Designing a minibinder against the bacterial addiction module toxin RelE

Target sequence: MRIISKKILRDFWGLHSGCEQALKSWYLETSQANWKNFNELKIEYPNASILKDNRVVFNIKGNSYRLIVKINFDFQMVWVRFIGTHSEYDKIDATKI

Starting binder sequence: SERRLERLREKFERRMKEYIASGGDSELLEQVQESLAKVLEALPPDADLEAIKREGRAMMERALRDLDAKGLDAEDLRDMFDGMFEQFEKRRAQ

Computed backbone of the complex, before any changes:
């Protein structure tokens, strides 16, 4: 799938080196994936939270970081909406960001 | 249908202008992608795929020049366009 934008992720792990390996692994796995629906995604990421409006919350490096995306399965696109610490995530509305 | 396609095309062009004027806002780029998807889905089954790709590339190159003139990174726009046409071609080949 195509992930937009890699720059947002790269800028974040440049400031938060502790998540760099985990974010790079997620990026590579997702870039190579061809998920047709959320059920296929949940096979690879069983702990991902599926939200309304095609949103997904991933746990990065255990419970330390949260990644929110919107997925367009028809065009195989993943739109990065948020990457932050767990405490930053607690301050936002994942369904609206 | 031809009138509907024209209206969808006009909406896509408006969304593209808004994206460029915004300085590359990612939410607006997602809206550009959604409007482009509607244009591609409204095309007749026998549409000239190579002419559509050539027109799409020309539109992308104009948008890239506009972003470059503003000193903006165009990587996301290029990635979105490339992905859209790749998937459109795969569907038409089925």
């Amino acid at each position: 799938m195509r992930i937009i934008s890699k720059k947002i992720l790269r800028d974040f792990w440049g400031l938060h080196s502790g998540c760099e390996q985990a974010l790079k692994s997620w990026y590579l796995e997702t870039s190579q994936a061809n998920w047709k629906n959320f059920n296929e995604l949940k096979i690879e990421y069983p702990n991902a939270s599926i939200l309304k409006d095609n949103r997904v919350v991933f746990n990065i490096k255990g419970n330390s970081y949260r990644l929110i995306v919107k997925i367009n399965f028809d065009f195989q696109m993943v739109w990065v909406r948020f990457i932050g610490t767990h405490s930053e995530y607690d301050k936002i509305d994942a369904t609206k960001i | 249908s031809e009138r509907r396609l024209e209206r969808l095309r006009e909406k896509f062009e408006r969304r593209m202008k808004e994206y460029i004027a915004s300085g590359g806002d990612s939410e607006l780029l997602e809206q550009v992608q959604e409007s482009l998807a509607k244009v591609l889905e409204a095309l007749p089954p026998d549409a000239d795929l190579e002419a559509i790709k050539r027109e799409g590339r020309a539109m992308m190159e104009r948008a890239l020049r506009d972003l470059d003139a503003k000193g903006l990174d165009a990587e996301d726009l290029r990635d979105m366009f490339d992905g859209m046409f790749e998937q459109f071609e795969k569907r038409r080949a089925q």

All structures and binding outcomes described here are computed predictions, and none comes from an experiment.

1. The first candidate carries Asp82Asn in binder helix 4, where the aspartate only grazes the target's Arg2. Predicted binding is essentially unchanged, and the starting design remains the running best. Asn82 grazes the same arginine, while binder Arg91 loses its contact with target Phe75. The charge at position 82 probably matters little because it is not engaged in a steady salt bridge.

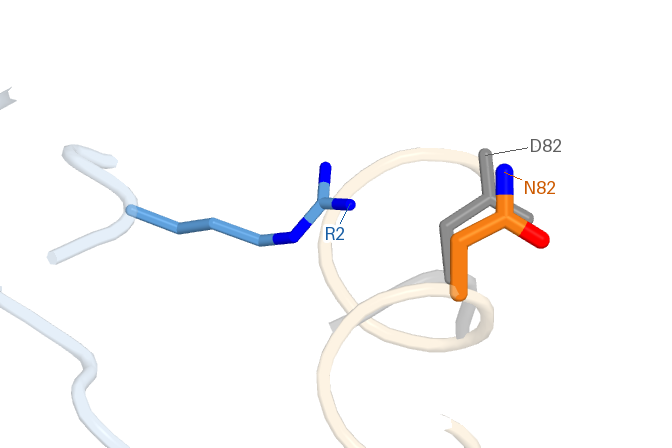
Asp82Asn beside target Arg2, with the old side chain in gray, the new one in orange and the target in blue. Here and below, any dashes link polar atoms that lie close in one sampled model; some don't hold up in repeat predictions, and the text doesn't count them.

2. Glu2Arg reverses a charge in binder helix 1, at a residue with no lasting contact with the target. The modelled interaction stays about as strong, and the mutation is not kept. The arginine makes no steady contact either, so this position seems too remote for its charge to count.

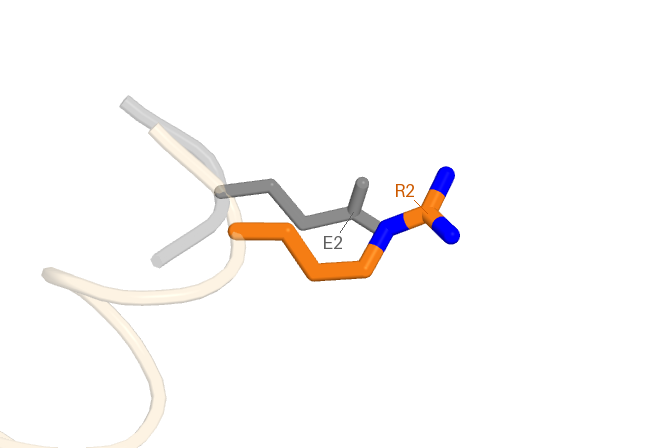
Glu2Arg, with no target residue near enough to draw.

3. Glu30Leu replaces a helix 2 glutamate that lies against target Lys70 and Trp79 and forms salt bridges with Lys70 and Arg81. Predicted binding is about the same, so Glu30 stays. The leucine rests against target Trp79 and Arg81, binder Glu34 takes over the bridge to Lys70, and binder Leu40 reaches target Phe75. Some other contacts lapse, including the hydrogen bond from binder Gln33 to target Asn72. Nonpolar contact and a substitute salt bridge plausibly offset the losses.

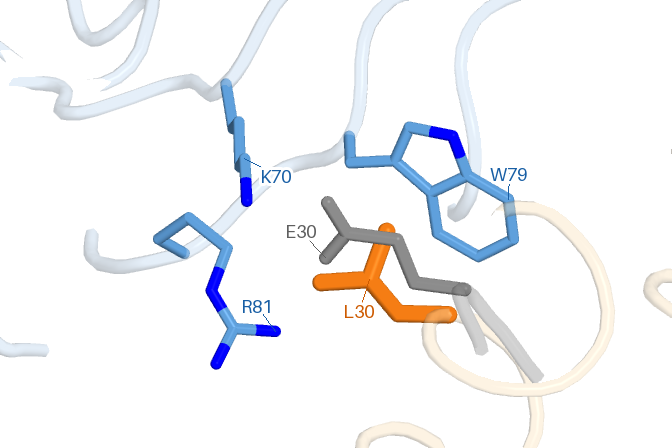
Glu30Leu with target Lys70, Trp79 and Arg81.

4. This candidate combines Ser26Gln in helix 2 with Leu43Ile in a loop. The serine just brushes target Trp79, and the leucine has no steady target contact. The modelled interaction gets weaker, and both mutations are dropped. Gln26 hydrogen bonds to the backbone of target Ile4 and Val80, but binder Glu27 no longer lies against target Arg81, and binder Gln33 loses its bond to target Asn72. Accommodating the long glutamine may disturb its neighbours, though the loop mutation could also be responsible.

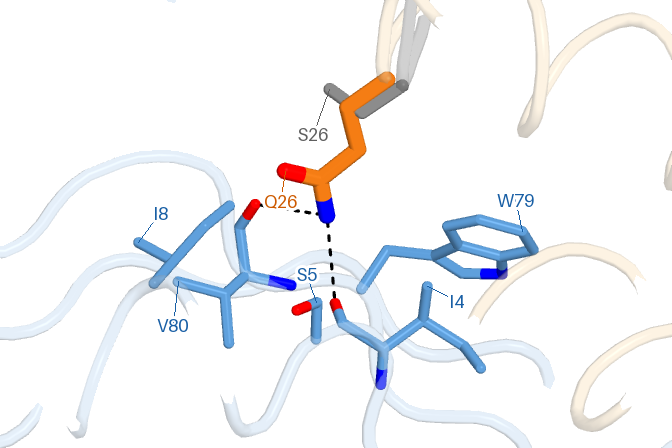
Ser26Gln with target Ile4, Ser5, Ile8, Trp79 and Val80.

5. Glu27Asp and Gln33Arg both alter helix 2. Glu27 lies along target Arg81 in a salt bridge, while Gln33 hydrogen bonds to target Asn72 and touches Met77 and Trp79. Predicted binding is sharply reduced, and the running best stands. The binder can no longer be placed reliably on the target, so its new contacts are unknown. A shorter acid at 27 or a bulky charge beside nonpolar target residues could each spoil the fit.

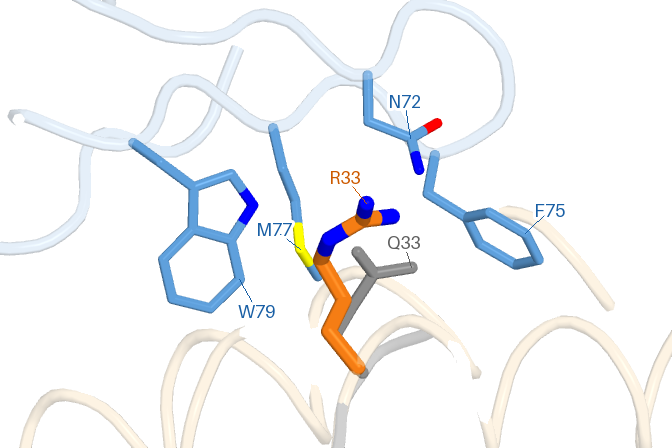
Gln33Arg, overlaid on the earlier design's pose, with target Asn72, Phe75, Met77 and Trp79.

6. In helix 4, Asp76Tyr comes with Gln87Met. Asp76 sits against target Ile4 and Ser5 and hydrogen bonds to the serine, and Gln87 contacts target Phe75 and Gln76. This candidate is expected to be a much weaker binder and is set aside. No trustworthy arrangement of the complex emerges. Tyrosine may be too large for the aspartate's site, or methionine may suit the glutamine's partly polar surroundings poorly, but the effects cannot be separated.

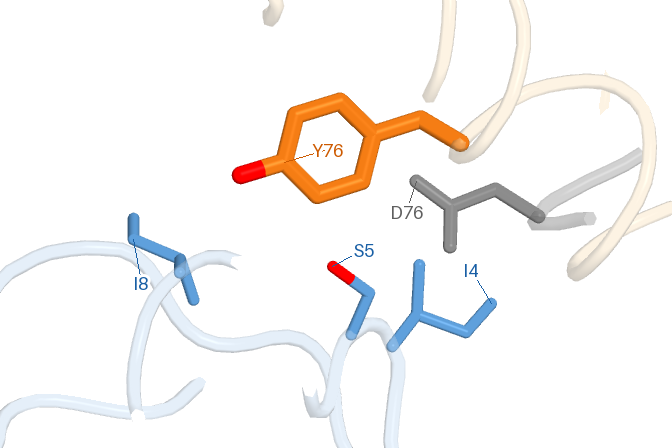
Asp76Tyr with target Ile4, Ser5 and Ile8.

7. Leu40Val shortens a helix 2 side chain that has no steady contact with the target. The mutation is predicted to strengthen binding, and this candidate becomes the running best. Val40 makes no steady contact either. Elsewhere, binder Asp79 comes against target Ile4, and binder Arg91 stops leaning on target Asp74. These shifts do not clearly explain the gain, though a smaller side chain might let the helices settle differently.

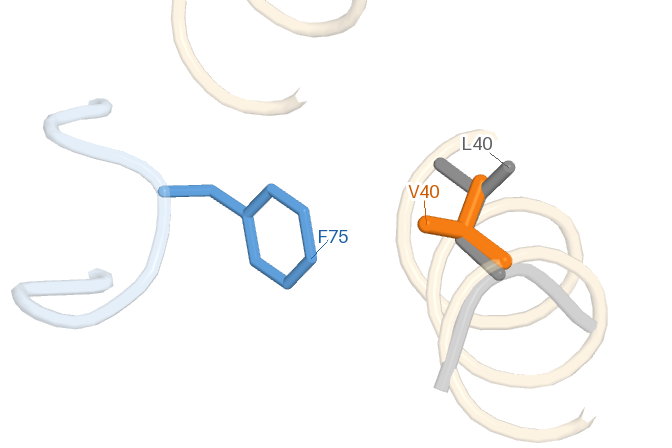
Leu40Val with target Phe75.

8. With Val40 in place, Glu30Leu is paired with Glu75Arg. Glu30 touches target Trp79 and bridges to Lys70 and Arg81, while Glu75, in helix 4, forms a salt bridge with target Arg10. The modelled interaction gets much weaker, and neither mutation is kept. Leu30 again meets Trp79 and Arg81, with binder Glu34 bridging to Lys70, but the new Arg75 puts a positive charge near target Arg10. Since Glu30Leu alone is neutral in the starting design, this repulsion is the likelier cause.

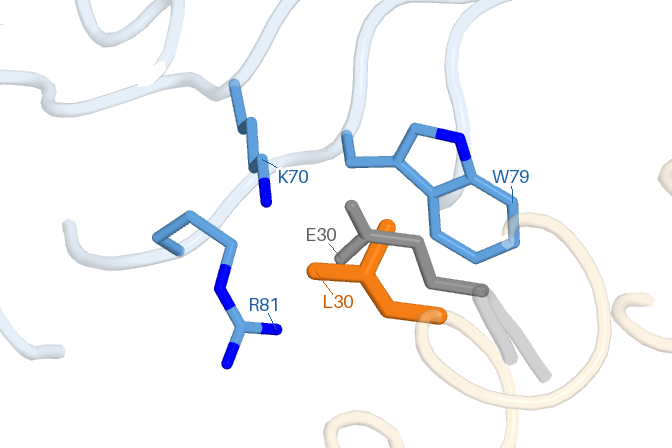
Glu30Leu beside target Lys70, Trp79 and Arg81.

9. Asp76Ala and Met84Phe change helix 4, where Asp76 contacts target Ile4 and hydrogen bonds to Ser5, and Met84 lies against target Phe75 and Met77. Predicted binding is reduced, so the running best stands. Ala76 scarcely reaches its old partners, although binder Asp73 picks up a hydrogen bond to Ser5. Phe84 keeps only the contact with Phe75, and binder Met80 also loses touch with Met77. Either the shortened side chain or the rigid ring could loosen the fit of this helix.

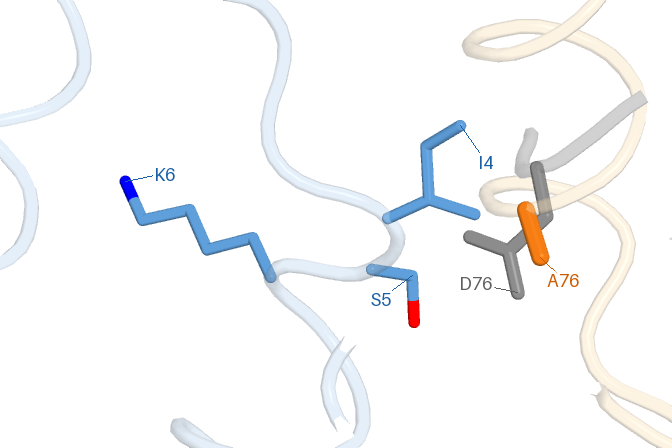
Asp76Ala with target Ile4, Ser5 and Lys6.

10. Phe12Tyr in helix 1 accompanies Ser26Asn in helix 2. Phe12 has no lasting target contact, and Ser26 only skims target Trp79 and Val80. The modelled interaction gets stronger, and both mutations join Val40 in the running best. Asn26 hydrogen bonds to the backbone of target Ile4 and Val80 and nestles against Ile4, while Tyr12 stays off the interface. Binder Phe88 gains contact with target Phe75, and a few contacts lapse, including the bond from binder Gln33 to target Asn72. Asparagine, shorter than glutamine, may reach the same backbone groups with a better fit, but a contribution from Tyr12 cannot be excluded.

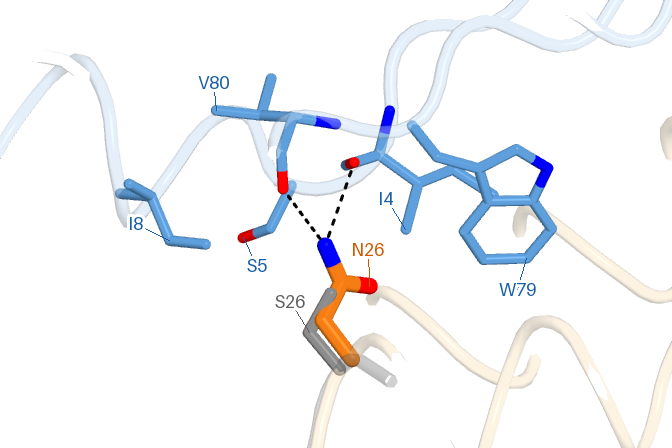
Ser26Asn with target Ile4, Ser5, Ile8, Trp79 and Val80.

11. Lys17Glu reverses the charge of a helix 1 residue that makes no steady target contact. The candidate is expected to be a weaker binder, and Lys17 is retained. Glu17 also stays off the target, and the only new contact is between binder Met84 and target Met77. The contacts do not explain the loss, which may reflect altered electrostatics within the binder.

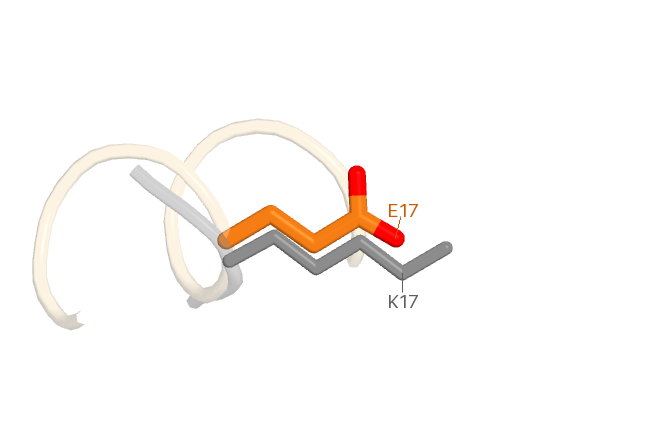
Lys17Glu, with no target residue near enough to draw.

12. Arg91Gln alters the end of helix 4, where the arginine hydrogen bonds to the backbone of target Asp74 and rests on Phe75. Predicted binding hardly changes, and the mutation is not adopted. Gln91 only brushes those residues, and binder Phe88 leaves Phe75. Meanwhile, binder Gln33, Asp79 and Met84 regain contacts with target Asn72, Ile4 and Met77, respectively. The arginine's contribution appears small or easily replaced.

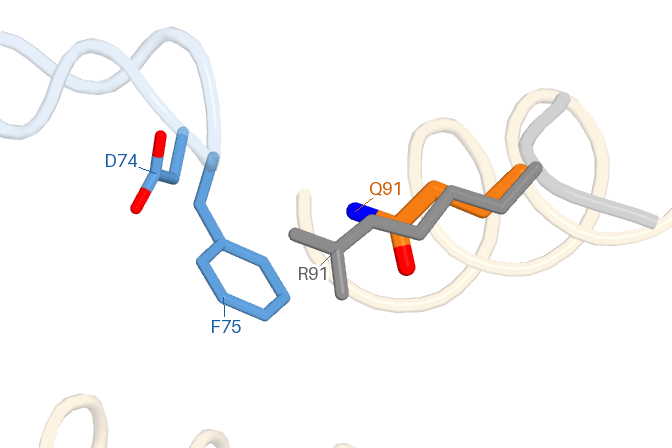
Arg91Gln with target Asp74 and Phe75.

13. Phe88Arg replaces a helix 4 ring that lies against target Phe75. It is predicted to weaken binding greatly, so Phe88 stays. The candidate has no dependable bound position from which to read contacts. A charged side chain probably suits this nonpolar spot badly, and losing the ring may also disturb the binder's own packing.

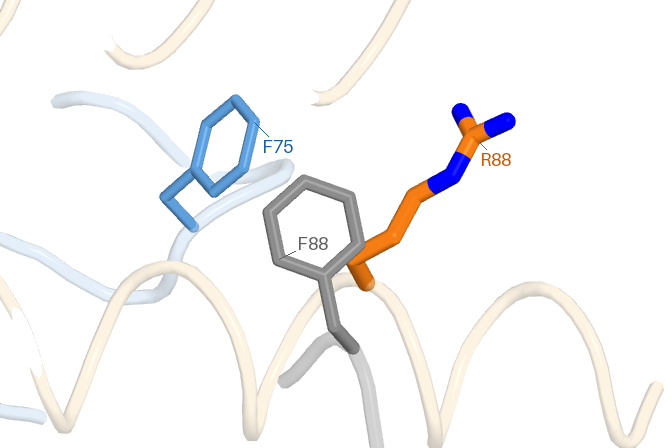
Phe88Arg with target Phe75.

14. Gln33Glu exchanges an amide for an acid in helix 2, where the glutamine lies across target Phe75, Met77 and Trp79. The modelled interaction gets far weaker, and the mutation is rejected. The placement of the binder becomes too uncertain to assign contacts. Because the two side chains are almost the same shape, the likely cost is burying a charge against a nonpolar surface. That reading also fits the earlier candidate containing Gln33Arg.

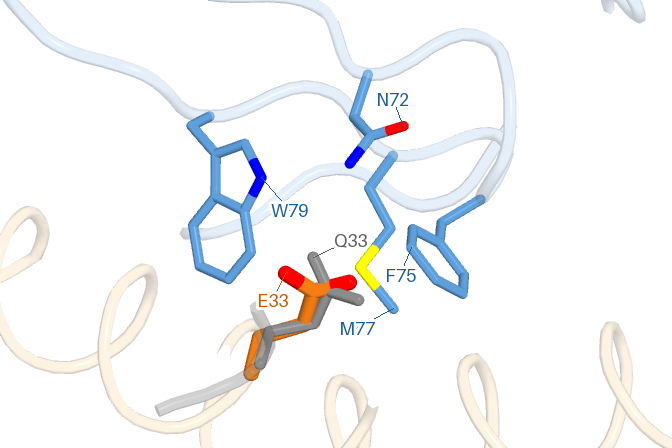
Gln33Glu with target Asn72, Phe75, Met77 and Trp79.

15. Lys17Glu is now combined with Glu27Asp. Lys17 has no steady target contact, while Glu27 lies along target Arg81. Predicted binding is greatly reduced, and neither is carried forward. Glu17 remains off the interface, Asp27 forms a salt bridge with Arg81, and binder Phe88 loses contact with target Phe75. The drop exceeds that for Lys17Glu alone, suggesting that the longer glutamate fits position 27 better, despite the aspartate's salt bridge.

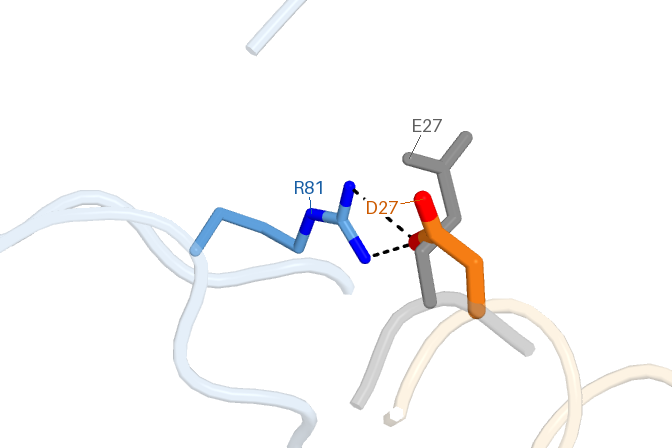
Glu27Asp with target Arg81.

16. Arg9Met and Lys17Glu remove positive charges from helix 1, at positions without lasting target contacts. Together they are predicted to weaken binding substantially, and the running best stands. Neither new residue engages the target, and binder Met80 gains contact with target Ile4, which does not account for the result. Arg9Met seems to add to the cost of Lys17Glu, perhaps through the binder's stability or overall charge.

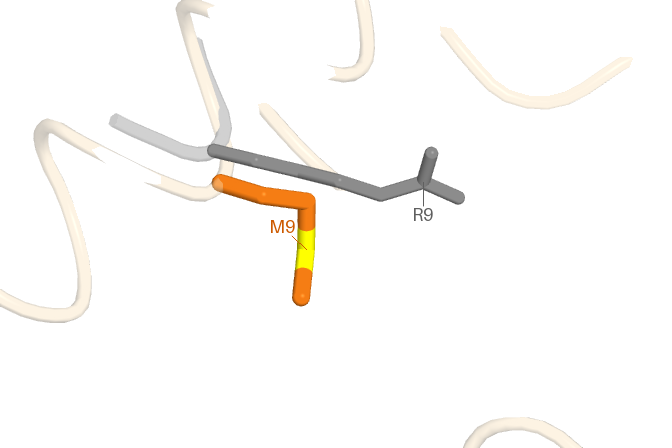
Arg9Met, with no target residue near enough to draw.

17. This candidate joins Lys17Glu to Arg91Gln. The lysine is off the interface, and the arginine touches target Phe75 and bonds to the backbone of Asp74. The modelled interaction gets weaker, so both are dropped. Glu17 makes no steady contact, Gln91 just grazes Asp74, and binder Met84 regains target Met77. Given how each mutation behaves alone, Lys17Glu probably accounts for the loss.

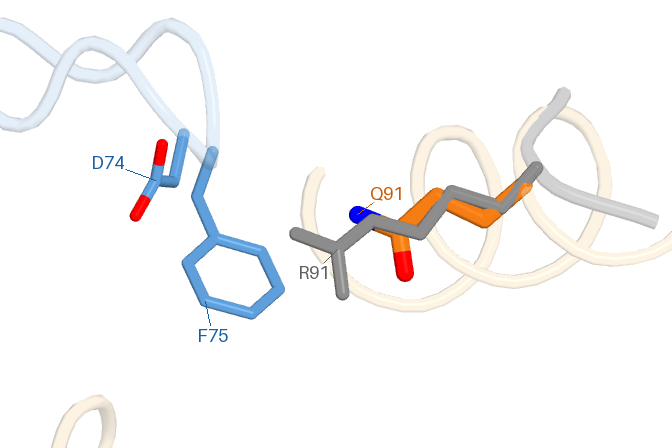
Arg91Gln beside target Asp74 and Phe75.

18. Arg91Leu puts a nonpolar side chain in place of the arginine that contacts target Asp74 and Phe75. Predicted binding is about unchanged, and Arg91 is retained. Leu91 has no steady target contact, and binder Phe88 leaves Phe75, but binder Gln33, Glu75 and Asp79 engage target Asn72, Arg10 and Ile4, respectively. As with glutamine here, small adjustments elsewhere may cover the loss.

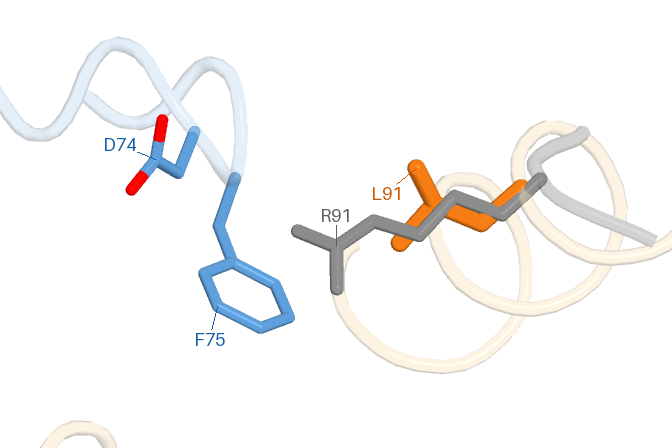
Arg91Leu with target Asp74 and Phe75.

The best design overall is candidate 10, which carries Phe12Tyr, Ser26Asn and Leu40Val. It is expected to be a much stronger binder than the starting design, and its interface is predicted with confidence.

Final binder sequence: SERRLERLREKYERRMKEYIASGGDNELLEQVQESLAKVVEALPPDADLEAIKREGRAMMERALRDLDAKGLDAEDLRDMFDGMFEQFEKRRAQ

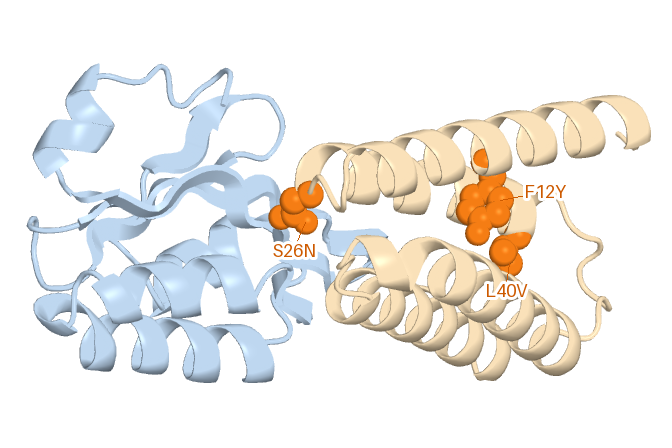
The whole final complex, with the target in pale blue, the binder in pale orange and the side chains that differ from the start as orange spheres.

The predictions favor a binder whose helices 2 and 4 cover the target's nonpolar patch of Phe75, Met77 and Trp79 with mostly uncharged side chains. Binder Leu29 and Met80 meet Trp79, while Ala37, Met84, Gln87 and Phe88 gather around Phe75, and Gln33 spans the patch. The clearest preferences are for neutral glutamine over glutamate at 33 and for phenylalanine over arginine at 88. At binder position 26, the favored residue is an asparagine that reaches the backbone of target Ile4 and Val80, although its benefit is seen only together with Tyr12.

Around this patch, the favored design meets the target's basic residues with acids. Binder Glu27 lies along target Arg81, Glu30 bridges to target Lys70 and Arg81, and Asp79 and Glu86 pair with target Arg2. Binder Asp76 adds a hydrogen bond to target Ser5. Not every polar contact is required, since position 30 tolerates leucine and position 91 tolerates glutamine or leucine.

The predictions argue against a charge at binder position 33 or an arginine at 88. Less directly, the paired mutations argue against a positive charge at 75, a shorter acid at 27 and replacing Asp76. Among positions with no steady target contact, the predictions favor valine at 40, lysine at 17 and probably arginine at 9.